Interviewer: The target is the copper chaperone CopZ from Hydrotalea: MLTSFDTRVQNIKCSGCVNTIEKNIGAMPGVQHVSVSQATGMVSITGVGLNPKELKEKLAALGYPPEEENNLFKKLKTSIQCAFKQ

The starting nanobody is: EVQLLESGGGEVQPGGSLRLSCAASGFTFSSYPMHWYRQAPGKQREWVSTIFLDGSTNYASSVKGRFTISRDNAKNTLYLQMSSLRAEDTAVYYCAKPQTGLLGRVSDLYWGQGTLVTVKP

Predicted structure:
Amino acid sequence: MLTSFDTRVQNIKCSGCVNTIEKNIGAMPGVQHVSVSQATGMVSITGVGLNPKELKEKLAALGYPPEEENNLFKKLKTSIQCAFKQ
Amino acid sequence: EVQLLESGGGEVQPGGSLRLSCAASGFTFSSYPMHWYRQAPGKQREWVSTIFLDGSTNYASSVKGRFTISRDNAKNTLYLQMSSLRAEDTAVYYCAKPQTGLLGRVSDLYWGQGTLVTVKP
């Protein structure tokens, strides 16, 4: 049945990043849909037979590594810009 | 107890509008992303729209520009404003949330019972 994998990823800086995540994750087996919030880095993936390890590895390989489990409320936004700053 | 109760469905002519509501209870509504899905007879349940905790939204290409998802955290209610309805929008519409608020894990979805939208030709 349909399930959800929700995570927060790092390094989403612009709309091009969102499109890259949606296209590449959306092509993985079992994925029906990918939603991305550019402002917060939230990624919601739905589908059948989702493999969380493969999803995390693919996101990281694209340059958008997920935050670790149980670290979701740490508000680390120092890399929120598309270009390096601070 | 978690409850999701959809309402607002009905019959409408092509080009018409409907507003769906999903009353939520039994969980911290503001802490979850919320989704609308739909299922036409004989077809798989398909994603329609998502709204995140910060109010940002995404839409299926088939409904973009015609449907608007919104939420009212004070009323624990999710909405779907549908306009320019077409025959292919005929379906049972469901609201959904992840069963857990834990990130980085696969979660079953919690579903409402659905509300029927019929667009008559």
């Amino acid at each position: 049945m349909l399930t959800s994998f929700d995570t927060r990823v790092q390094n989403i800086k612009c709309s091009g990043c969102v499109n890259t995540i949606e296209k590449n994750i959306g092509a993985m087996p079992g994925v029906q849909h990918v939603s991305v919030s550019q402002a917060t880095g939230m990624v919601s993936i739905t589908g059948v037979g989702l493999n969380p390890k493969e999803l995390k590895e693919k996101l990281a390989a694209l340059g958008y590594p997920p935050e670790e489990e149980n670290n979701l409320f740490k508000k680390l936004k120092t890399s929120i810009q598309c270009a390096f700053k601070q | 107890e978690v409850q999701l109760l959809e309402s607002g469905g009905g019959e409408v002519q092509p080009g018409g509008s409907l507003r769906l509501s999903c009353a939520a209870s039994g969980f911290t509504f503001s802490s979850y992303p919320m989704h609308w899905y739909r299922q036409a007879p004989g077809k798989q349940r398909e994603w329609v729209s998502t709204i995140f905790l910060d109010g940002s939204t995404n839409y299926a290409s088939s409904v973009k520009g015609r449907f608007t998802i919104s939420r009212d955290n004070a009323k624990n209610t999710l909405y779907l404003q549908m306009s320019s309805l077409r025959a292919e929008d005929t379906a049972v519409y469901y609201c959904a949330k992840p069963q857990t608020g834990l990130l980085g894990r696969v979660s079953d979805l919690y579903w409402g019972q659905g509300t029927l939208v019929t667009v008559k030709p």

All structures and binding effects here come from computation, not measurement.

Numbering each chain sequentially, what does Gly101Lys/Leu109Phe do in the binder's CDR3?

Designer: It is predicted to impair binding, so the starting design remains the template. Gly101 grazes target Leu72, while Leu109 rests against target Leu2, Thr3 and Ser4. The mutant cannot be placed reliably, and neither substitution can be singled out.

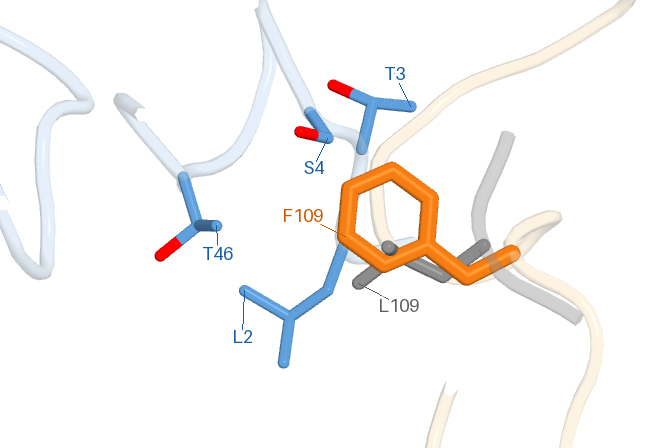
Leu109Phe, overlaid on the template's pose near target Leu2, Thr3 and Ser4, with the old side chain gray, the new orange and target residues blue. These views use one predicted model apiece and draw its polar contacts as dashes; only those that persist from model to model count as bonds in the text.

Interviewer: What about Thr50Phe/Gly104Trp?

Designer: That is predicted to destabilize the complex greatly, leaving no dependable pose. Thr50 in CDR2 hydrogen-bonds to target Ser35, and Gly104's backbone bonds to target Asp6 and Lys56. Losing the hydroxyl or crowding that backbone could each be responsible.

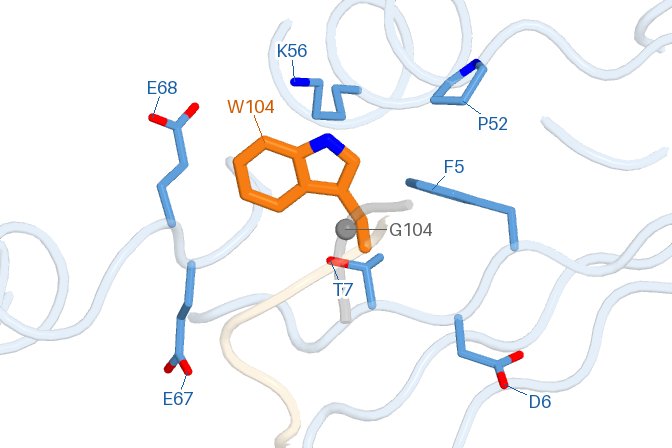
Gly104Trp beside target Phe5, Asp6, Thr7 and Lys56.

Interviewer: And Ser107Val, in CDR3?

Designer: Predicted binding is essentially unchanged. Valine keeps the backbone hydrogen bond to target Ser4, which needs no particular side chain, and its added packing there brings no evident benefit.

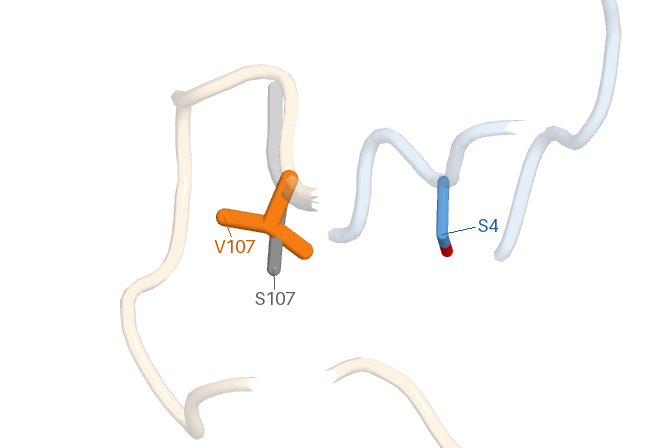
Ser107Val next to target Ser4.

Interviewer: How does Leu53Trp/Arg105Tyr fare?

Designer: It is level with the template by the score. In CDR2, tryptophan reaches target Met42 where leucine had no consistent partner, and binder Ser56 settles against target Ser37. In CDR3, tyrosine gives up arginine's salt bridge to target Glu69. Gains and losses may cancel, or all be minor.

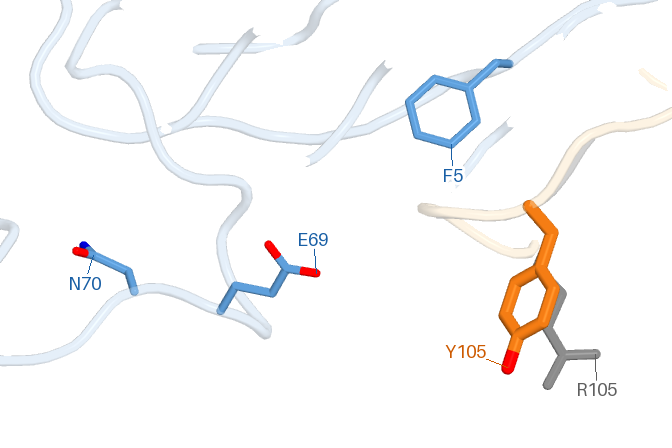
Arg105Tyr with target Phe5, Glu69 and Asn70.

Interviewer: What happens with Ser107Tyr/Leu109Ala?

Designer: The pair is predicted to impair binding severely. The original residues lie along target Leu2 to Ser4, and the mutant's placement is uncertain. Alanine may be too short to replace leucine's packing, though tyrosine could also contribute.

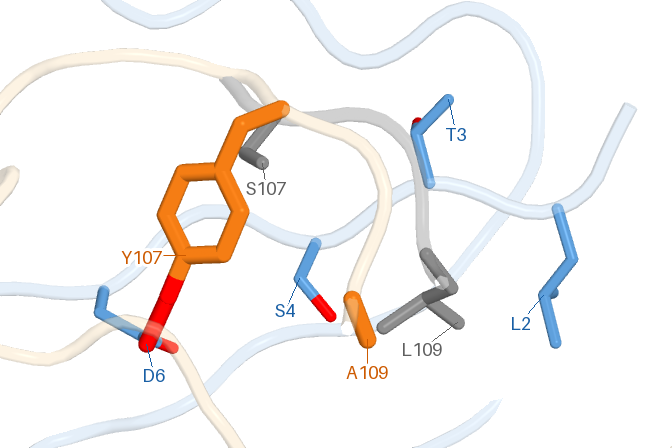
Ser107Tyr/Leu109Ala near target Leu2, Thr3, Ser4 and Asp6.

Interviewer: And Phe52His/Ser107Met?

Designer: It is inferior by the score, with no trustworthy pose. Phe52 in CDR2 covers target Ser35, Val36, Ser37, Met42 and Ser44. The smaller, more polar histidine may cover those strands less well, but methionine's effect cannot be separated out.

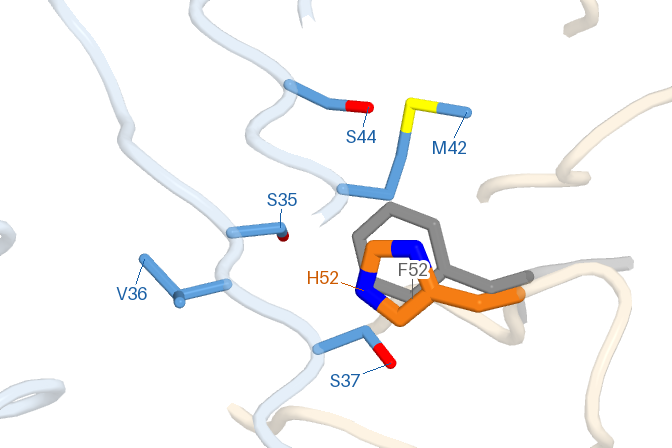
Phe52His with target Ser35, Val36, Ser37, Met42 and Ser44.

Interviewer: What does Arg105Ile/Val106Met do?

Designer: It leaves predicted stability about the same. Methionine keeps valine's contacts with target Thr3, Phe5, Leu50 and Pro52 and adds Ser4. The salt bridge disappears, as do Gly104's bond to target Lys56 and Leu109's contact with target Thr3. Arg105 has now been replaced twice without net cost, suggesting it is dispensable.

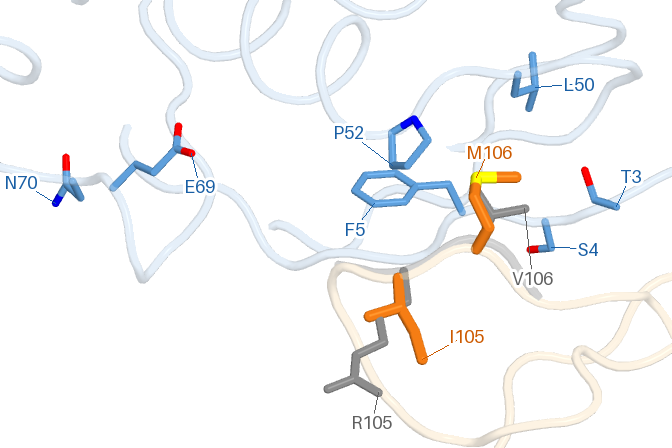
Arg105Ile/Val106Met among target Thr3, Phe5, Leu50, Pro52 and Glu69.

Interviewer: How about Leu109Ile?

Designer: The score shows no real difference. Isoleucine meets the same target residues, Leu2, Thr3 and Ser4, so a differently branched hydrocarbon of equal size seems acceptable.

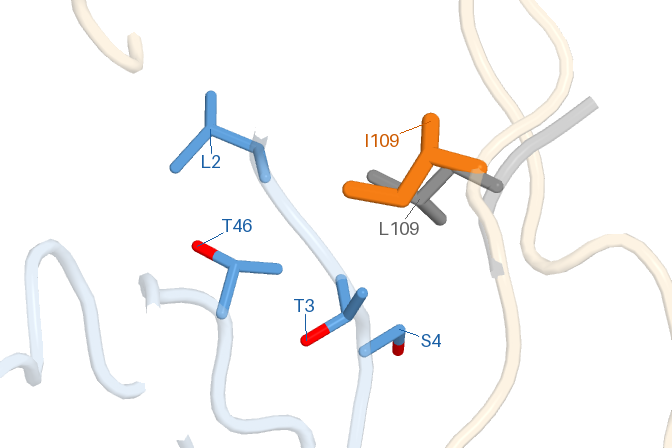
Leu109Ile beside target Leu2, Thr3, Ser4 and Thr46.

Interviewer: And Asn58Asp/Pro98Tyr?

Designer: This mutant is predicted to destabilize the complex sharply and has no reliable placement. Asn58 in CDR2 touches target Ser35 and bonds to the backbone of target Val36, while Pro98 in CDR3 only skims the target. Aspartate lacks asparagine's hydrogen-bond donor, and replacing proline might reshape the loop. Either could matter.

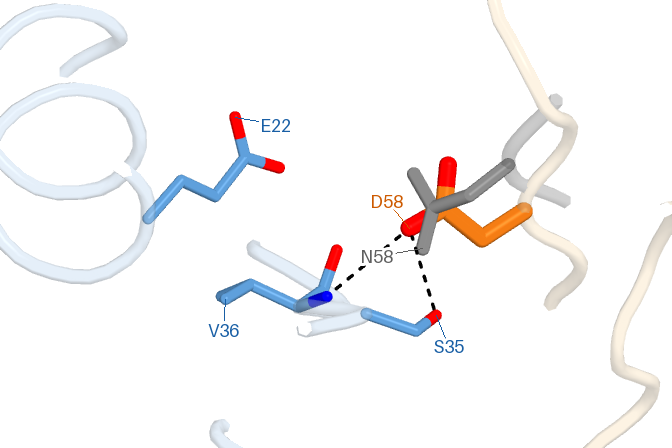
Asn58Asp near target Glu22, Ser35 and Val36.

Interviewer: What comes of Leu109Thr?

Designer: It is far inferior by the score. Leucine's packing against target Leu2, Thr3 and Ser4 gives way to an uncertain pose. Isoleucine, which branches like threonine, is tolerated, so the likely problem is threonine's smaller size and polar hydroxyl.

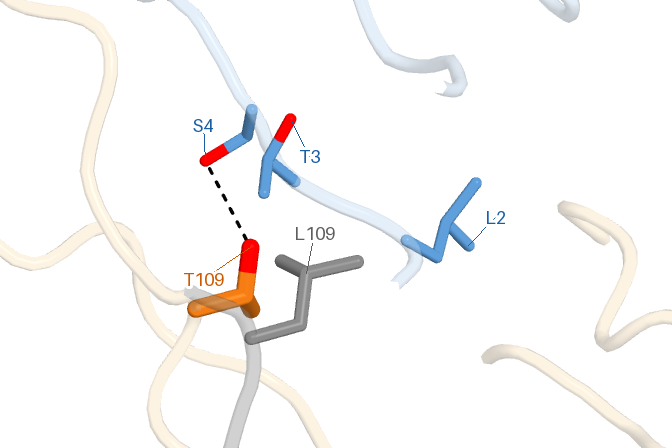
Leu109Thr with target Leu2, Thr3 and Ser4.

Interviewer: What about Gly104Asp/Val106Glu?

Designer: It is predicted to impair binding heavily, and no convincing pose emerges. Glutamate would bring charge to valine's largely hydrophobic site around target Phe5, Leu50 and Pro52. Aspartate might disturb glycine's backbone bonds or repel target Asp6.

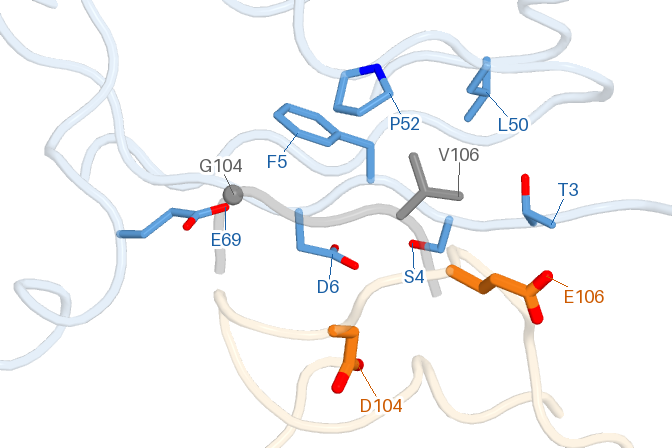
Gly104Asp/Val106Glu, overlaid on the template's pose near target Phe5, Asp6, Leu50 and Pro52.

Interviewer: And Leu53Ser/Leu102Glu?

Designer: That is predicted to improve binding and becomes the template. Position 53 still lacks a steady partner, and position 102 in CDR3 only brushes target Asp6, as before. Binder Asp54, however, gains a hydrogen bond to target Thr40. The benefit may be indirect, and neither substitution can take sole credit.

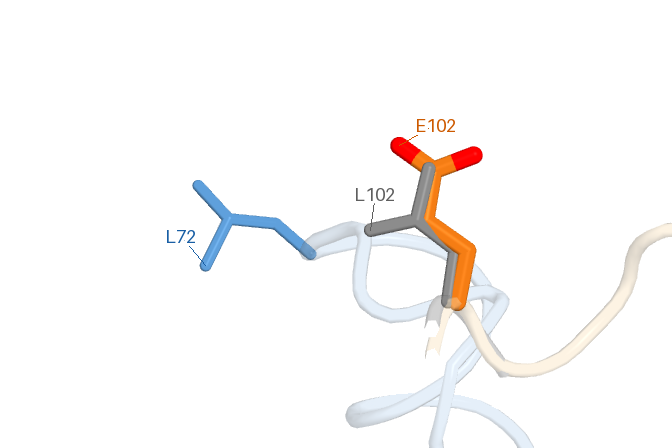
Leu102Glu with target Leu72.

Interviewer: On that template, what does Asp54Ile do?

Designer: It is predicted to destabilize the complex substantially. Isoleucine still touches target Thr40 but cannot make aspartate's hydrogen bonds to target Ser37 and Thr40. Those hydroxyl groups apparently need a polar partner in CDR2.

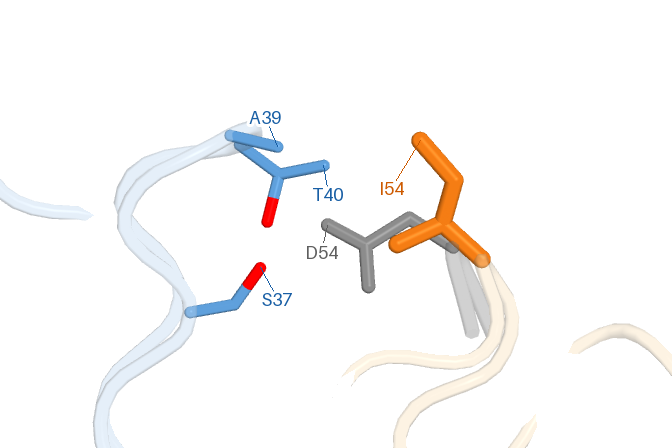
Asp54Ile beside target Ser37, Ala39 and Thr40.

Interviewer: How does Phe52Asn fare?

Designer: By the score, it is greatly inferior. Asparagine hardly reaches target Ser35, Val36 and Ser37 and loses Met42 and Ser44. Binder Thr50 also loses its bond to target Ser35. The broad ring probably both covers this surface and steadies its neighbours.

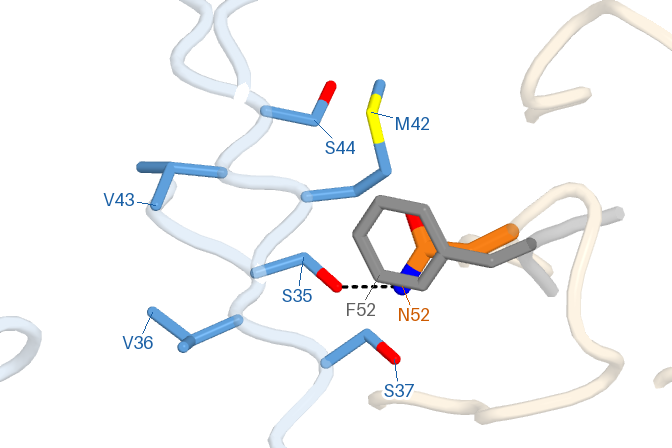
Phe52Asn with target Ser35 to Ser37 and Met42 to Ser44.

Interviewer: And Ser107Tyr alone?

Designer: It is predicted to impair binding. The backbone bond to target Ser4 persists, so the contacts do not explain the decline. The ring may simply be too bulky here.

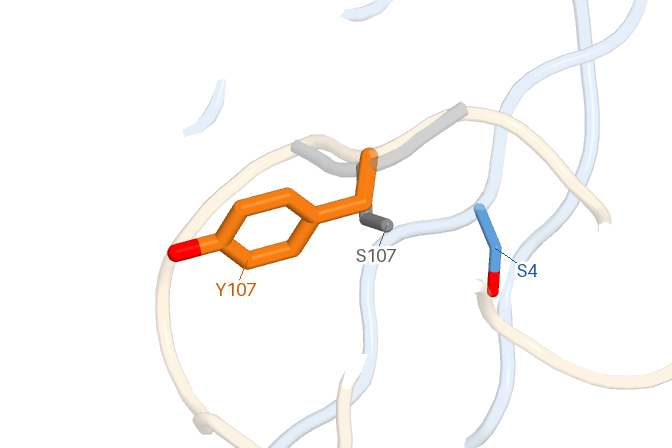
Ser107Tyr next to target Ser4.

Interviewer: What about Ser107Thr?

Designer: It is predicted to stabilize the complex and joins the template. The same backbone bond to target Ser4 remains, with no new contact to explain the gain. Threonine's branching may favor an extended backbone, but since valine was neutral on the earlier template, the hydroxyl may matter too.

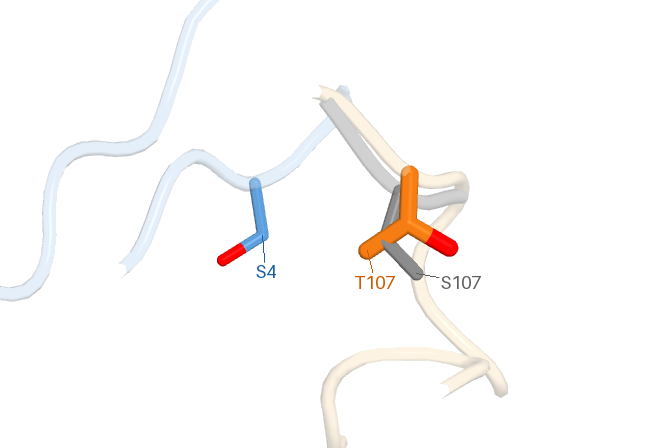
Ser107Thr beside target Ser4.

Interviewer: What does Ser56Glu do, in CDR2?

Designer: It is inferior by the score, so serine stays. Glutamate keeps the hydrogen bond and packing with target Ser37 and adds bonds to the backbone of target Gln38 and Ala39. These contacts do not account for the loss, though restraining a long, charged side chain and removing its water may cost more than they return.

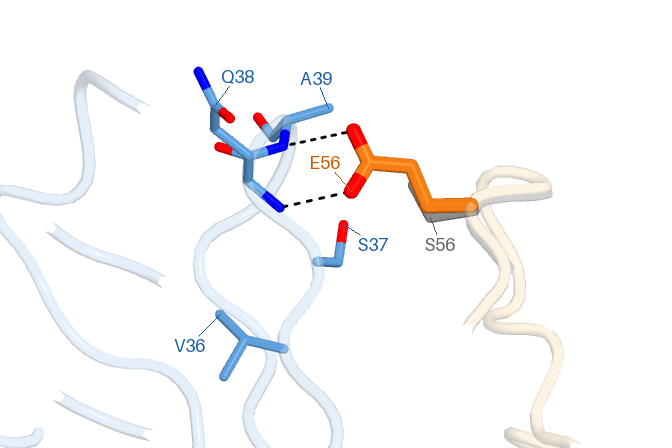
Ser56Glu near target Val36, Ser37, Gln38 and Ala39.

Interviewer: Which design is best overall?

Designer: The one carrying Leu53Ser/Leu102Glu/Ser107Thr. It is far superior to the start by the score, and its interface is predicted with moderate confidence. Its sequence is: EVQLLESGGGEVQPGGSLRLSCAASGFTFSSYPMHWYRQAPGKQREWVSTIFSDGSTNYASSVKGRFTISRDNAKNTLYLQMSSLRAEDTAVYYCAKPQTGELGRVTDLYWGQGTLVTVKP

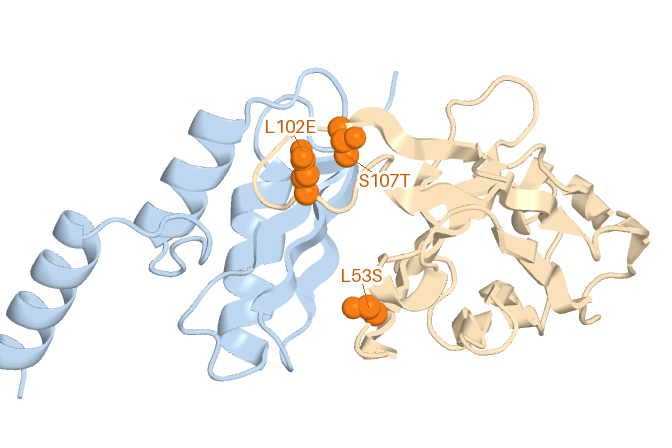
The final complex, with the target pale blue, the binder pale orange and the Leu53Ser/Leu102Glu/Ser107Thr side chains as orange spheres.

Interviewer: So what does this target want from a binder?

Designer: The predictions favor a CDR3 that pairs backbone to backbone with target Ser4 and Asp6, using threonine at 107 and glycine at 104. Hydrophobic side chains accompany that pairing: valine or perhaps methionine at 106, and leucine or isoleucine at 109. In CDR2, they favor Phe52 across the target's strands, with compact hydrogen-bonding residues, Asp54 and Ser56, beside it. Binder Ser53 and Glu102 are favored as a pair despite little direct contact. Framework Tyr37, Trp47 and Trp111 also touch the target, though their importance is untested.

The predictions argue against small polar residues at binder positions 52 and 109, a hydrophobic one at 54, tyrosine at 107 and glutamate at 56. Paired substitutions also suggest caution about replacing Thr50, Asn58, Pro98 or Gly104, or putting charge at 106. Extra contacts alone do not ensure better predicted binding.